Mutating a minibinder against barstar

The target was barstar (barnase inhibitor) from Micromonospora.

Target sequence: MTGQRQPGWLRVTDEARPPGHPTSSVTVAGAAARTRPALFDTLTDALDLPGHFGRNWDALADVLADRLDVGPVTLEVTDAGLLLADEPPGQLGTLLDVVGGVSAGAREPVRLVLRDTPQRLPALRLRLSAVLGGCGVAAPPGGVAH

Starting binder sequence: SEELEEQIRVVRAHIEEAREKLARHRREGDSPDAREWIEYLEIALPYLESLLRRLEEELERERRRQQ

All structures and effects on binding described here were computed, not measured.

With Tyr40Asn, in the binder's second helix, predicted affinity for the target fell. The tyrosine had rested against the target's Pro89, Arg127 and Ala130, whereas the asparagine met the target's Arg120 in a different binding pose. A small polar amide probably could not replace the broad surface that an aromatic ring offers to proline and alanine. The starting design remained the parent sequence, the one on which the next candidate was built.

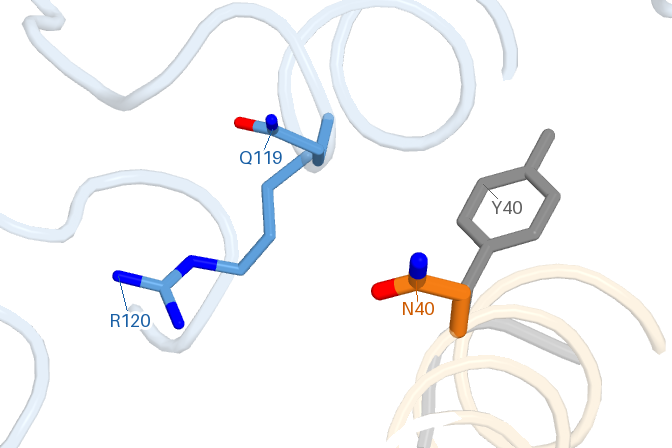
Tyr40Asn, with the old binder overlaid on the new pose, showing the old side chain in gray, the new in orange and target Gln119 and Arg120 in blue. Dashes in these pictures mark polar contacts in a single prediction; the text follows the consensus of the predictions, so the two can differ.

With Glu36Tyr in the second helix, the binder was expected to bind far worse than the parent sequence. The glutamate had lain against the target's Pro88 and Pro89 and hydrogen-bonded to the backbone of Gly90. This candidate could not be placed reliably on the target, so its contacts were unknown. A bulky ring may have been a poor substitute for a flexible hydrogen-bond acceptor beside this loop.

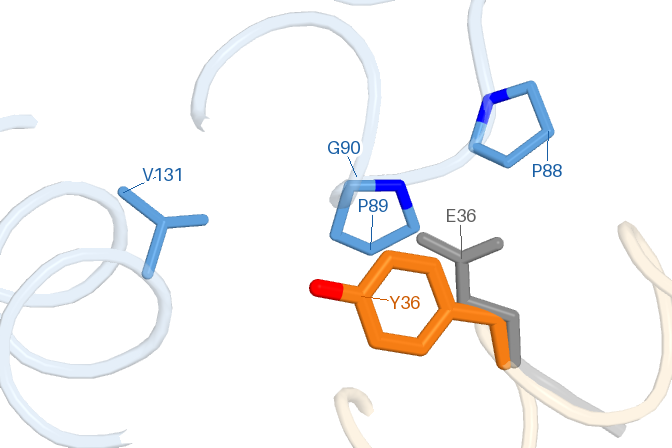
Glu36Tyr overlaid on the earlier pose, with target Pro88, Pro89, Gly90 and Val131.

His14Phe, in the first helix, was predicted to preserve roughly the affinity of the parent sequence. Histidine had touched the target's Ala123, and phenylalanine reached both Ala123 and Arg120. The added contact from a more hydrophobic ring brought no evident benefit, and the mutation was not kept.

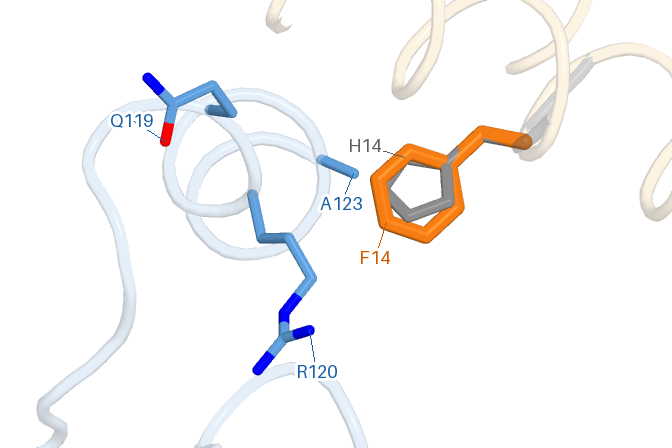
His14Phe, with the old binder overlaid on the new pose, near target Gln119, Arg120 and Ala123.

With Val10Ala, also in the first helix, modelled affinity fell sharply. Both side chains contacted the target's Gln119, so no lost partner explained the drop. Alanine lacks valine's branching methyl groups and may have filled the space less snugly.

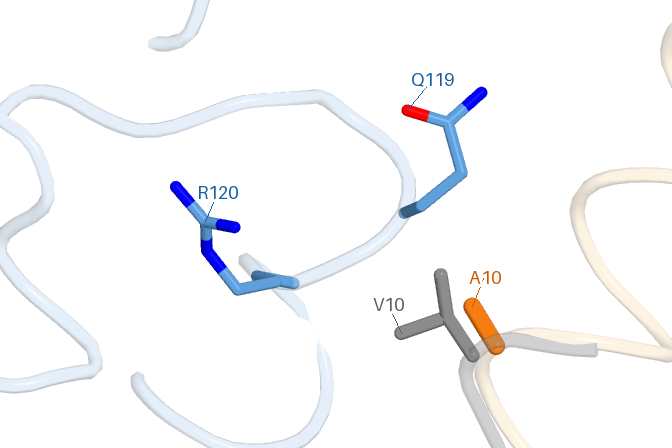
Val10Ala beside target Gln119 and Arg120.

With Glu36Phe in place, the binder was predicted to bind much more weakly. As with tyrosine, no trustworthy pose emerged. Phenylalanine's side chain cannot make the hydrogen bond that glutamate had made to the target's Gly90 backbone. Together, these candidates suggested that the site needed that bond, a slimmer side chain, or both.

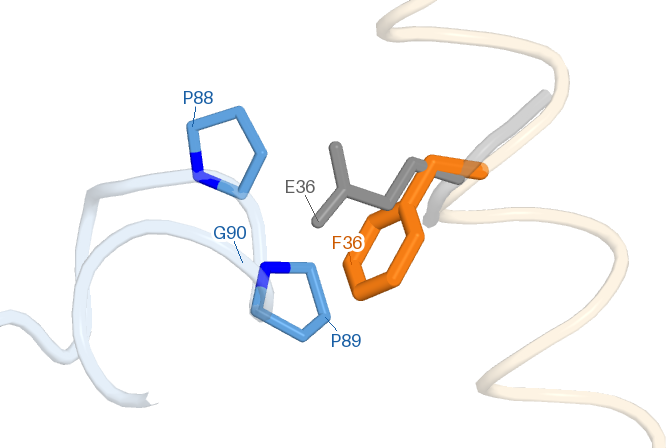
Glu36Phe overlaid on the earlier pose, with target Pro88, Pro89 and Gly90.

Tyr40Gln, compared with the parent sequence, was predicted to reduce affinity greatly. The binder adopted another pose, in which glutamine touched the target's Pro88 and Pro89 and hydrogen-bonded to the Gly90 backbone, but lacked tyrosine's contacts with Arg127 and Ala130. The new bond apparently did not make up for a ring that spanned the target's loop and helix.

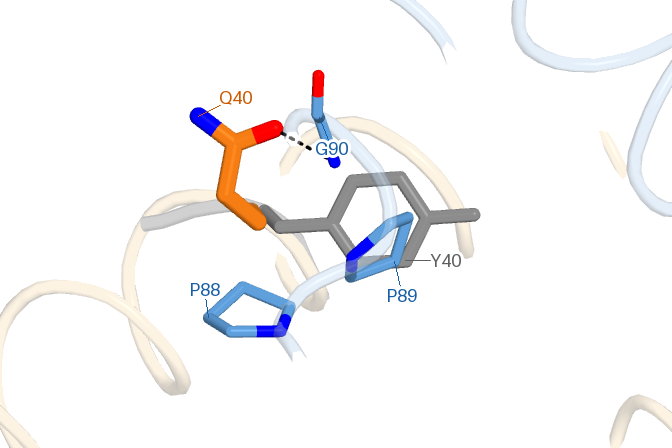
Tyr40Gln, with the old binder overlaid on the new pose, near target Pro88, Pro89 and Gly90.

With Glu16Ala, in the first helix, computed affinity stayed about where it was. Neither residue made lasting contact with the target, which was probably why removing the negative charge mattered so little. The parent sequence kept its glutamate.

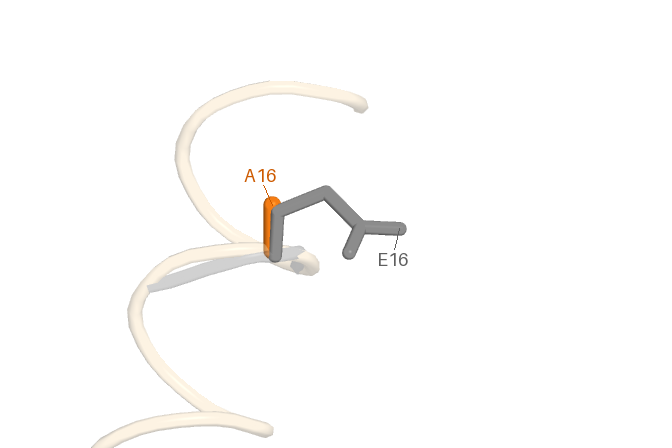
Glu16Ala, with the old binder overlaid on the new pose and no target residue close enough to draw.

With Trp37Ile in the second helix, the binder was expected to bind about as well as before. Tryptophan had covered the target's Glu87, Pro88 and Pro89, while isoleucine found no steady partner and the binder sat differently. The contacts did not explain why losing so large a side chain was tolerated. The mutation was not carried forward.

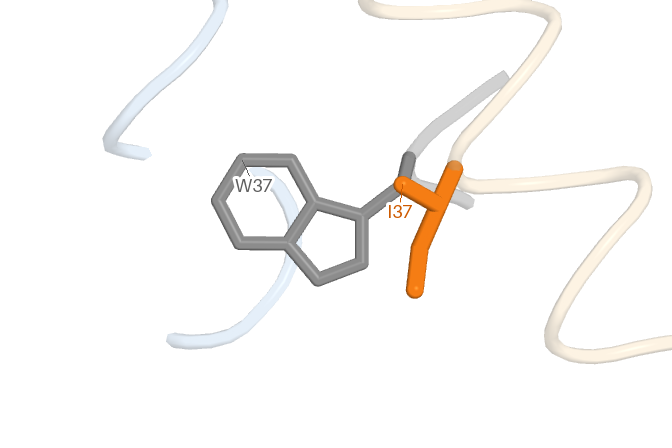
Trp37Ile, with the old binder overlaid on the new pose and no target residue close enough to draw.

Val10Ile was predicted to reduce affinity relative to the parent sequence. Isoleucine retained valine's contact with the target's Gln119 and also reached Arg120, so touching more of the target did not help. Taken with the alanine result, this suggested a site sensitive to size, where valine fitted better than either the smaller or the larger replacement.

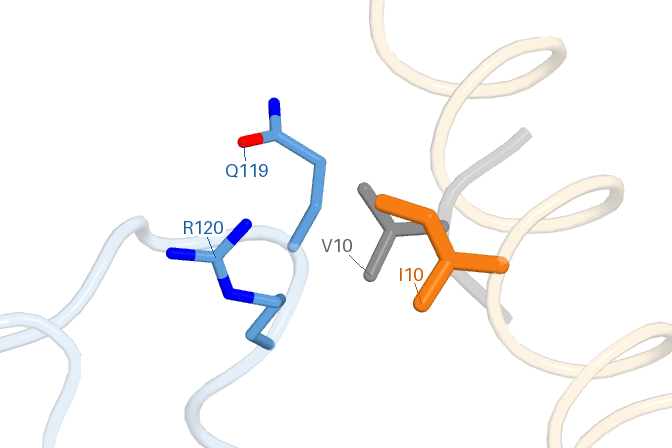
Val10Ile beside target Gln119 and Arg120.

With His14Asn, predicted affinity rose. Histidine had leaned on the target's Ala123, which asparagine only grazed, so the gain had no obvious source in the contacts. A smaller polar residue may have let the surrounding surfaces settle together more easily than either the histidine or the phenylalanine ring did. This candidate became the parent sequence.

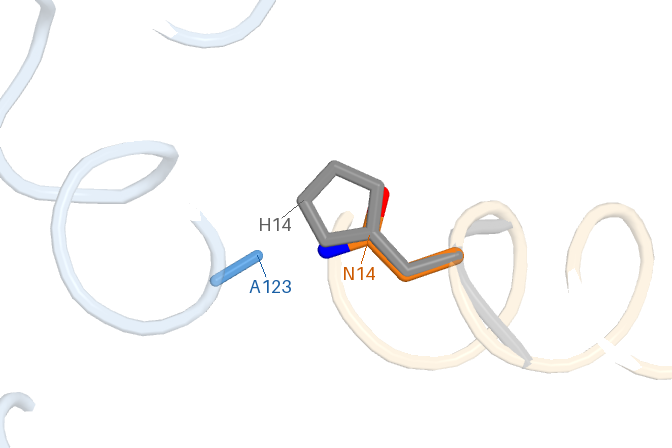
His14Asn, with the old binder overlaid on the new pose, near target Ala123.

With Tyr47Arg in the second helix, the binder was expected to bind far worse than the new parent sequence. Tyrosine had contacted the target's Leu126 and Pro140, and arginine kept only Leu126. As the pose shifted, binder Leu51 met target Pro122 and Leu126, but binder Tyr40 left target Arg127. Binder Glu17 also lost a salt bridge to target Arg34 and moved away from the like charge of target Asp86. A flexible, charged side chain probably suited the nonpolar leucine and proline poorly, and tyrosine was retained.

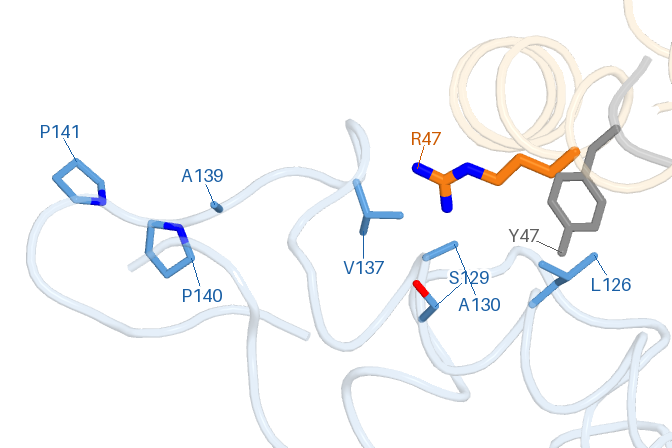
Tyr47Arg among target residues including Leu126, Ala130, Val137 and Pro140.

Leu48Phe, at the next position along the helix, was predicted to enhance affinity over the parent sequence. Leucine had touched only the target's Leu126, whereas phenylalanine reached Ala123 as well, plausibly covering more of the nonpolar face of that target helix. Binder Glu17 again lost its salt bridge to target Arg34 and its closeness to Asp86, so those changes alone were unlikely to explain the previous candidate's decline. Leu48Phe joined His14Asn in the parent sequence.

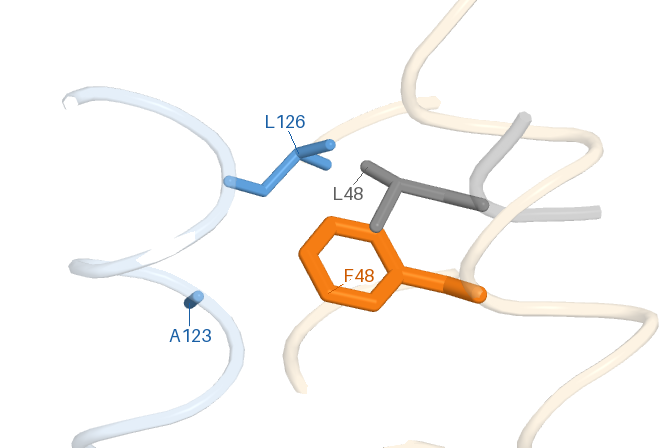
Leu48Phe beside target Ala123 and Leu126.

With Glu3Arg, near the start of the first helix, modelled affinity was essentially unchanged. Both side chains merely brushed the target's Gln119. Even a reversal of charge seemed to matter little at this edge of the interface, and the mutation was not kept.

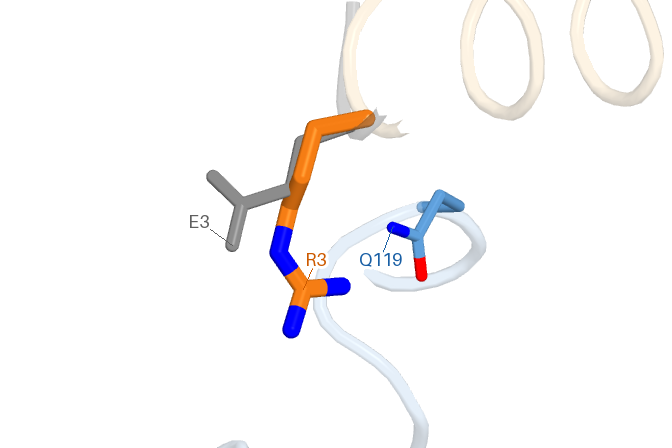
Glu3Arg near target Gln119.

With Val11Thr in the first helix, the binder was expected to bind much as the parent sequence did. Threonine resembles valine in shape but carries a hydroxyl, and neither engaged the target consistently, unlike the neighbouring binder residue Val10. Valine stayed.

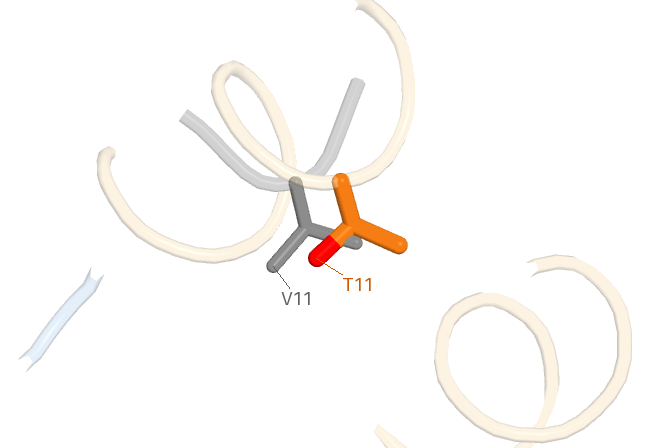
Val11Thr, with no target residue close enough to draw.

Arg65Ala, near the end of the second helix, was predicted to leave affinity about the same. Neither the long, charged arginine nor the short alanine had a stable contact with the target, consistent with a position outside the interface. The parent sequence was unchanged.

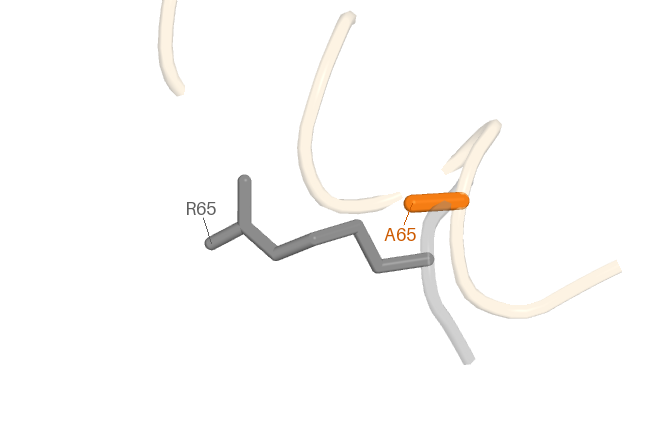
Arg65Ala, with no target residue close enough to draw.

With Ile43Val, in the second helix, computed affinity held roughly steady. Isoleucine had rested on the target's Val137, and the shorter valine did not maintain that contact. This hydrophobic pairing apparently contributed little, and the mutation was not adopted.

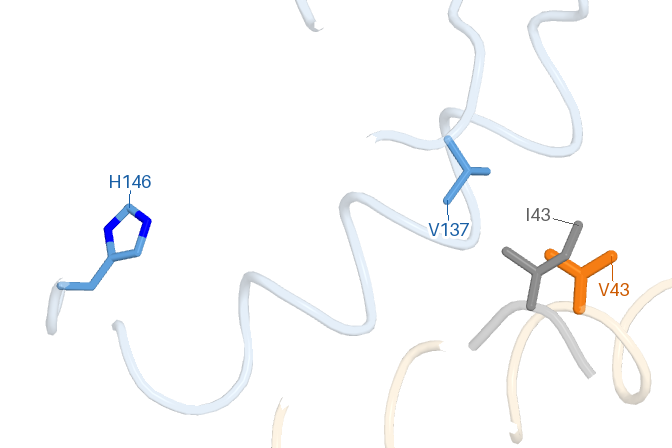
Ile43Val near target Val137 and His146.

With Ile43Asn in place, the binder was again predicted to bind about as well as the parent sequence. Asparagine also gave up the contact with the target's Val137 and formed no lasting replacement. Tolerance of both a shorter and a polar residue strengthened the inference that this contact was dispensable. Isoleucine remained.

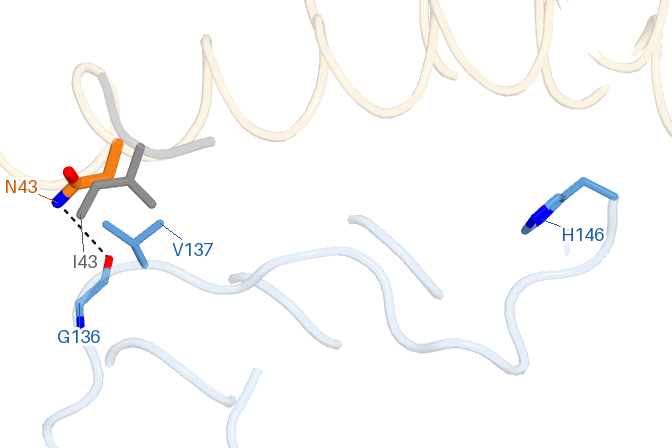
Ile43Asn near target Gly136, Val137 and His146.

The best design overall carried His14Asn and Leu48Phe. It was predicted to bind far better than the starting design, and its interface was modelled with confidence.

Final binder sequence: SEELEEQIRVVRANIEEAREKLARHRREGDSPDAREWIEYLEIALPYFESLLRRLEEELERERRRQQ

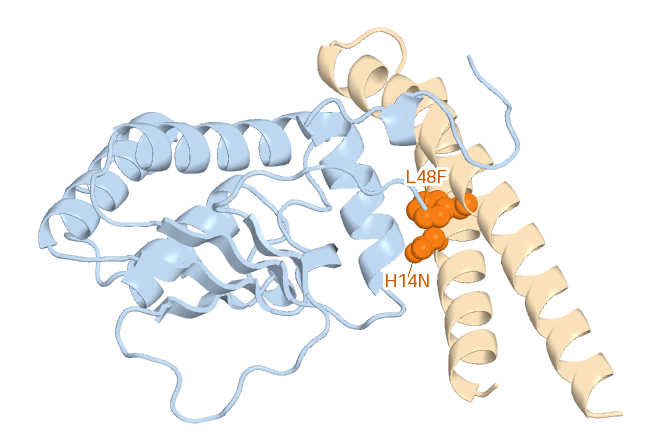
The whole final complex, with the target in pale blue, the binder in pale orange and the side chains from His14Asn and Leu48Phe as orange spheres.

Taken together, the predictions favored a binder that engaged both the target's loop around Pro88 and its helix around Leu126. At the loop they favored binder Glu36, which lay against the prolines and hydrogen-bonded to the target's Gly90 backbone. Binder Lys21, Asp33 and Trp37 also met this region, although the first two were never varied and Trp37 could be replaced by isoleucine, with a change of pose. Along the target helix they favored aromatic binder residues: Tyr40 bridging target Pro89 to Arg127 and Ala130, Tyr47 on target Leu126 and Pro140, and Phe48 on target Ala123 and Leu126.

On the binder's first helix, the predictions favored valine at position 10, which met target Gln119 alongside binder Glu6 and Gln7, and a small polar asparagine over a ring at position 14. The substitutions tried at binder positions 3, 11, 16, 43 and 65 made little difference. The changes to avoid, by these predictions, were aromatic rings at position 36, polar amides at 40, arginine at 47, and either shrinking or enlarging the valine at 10.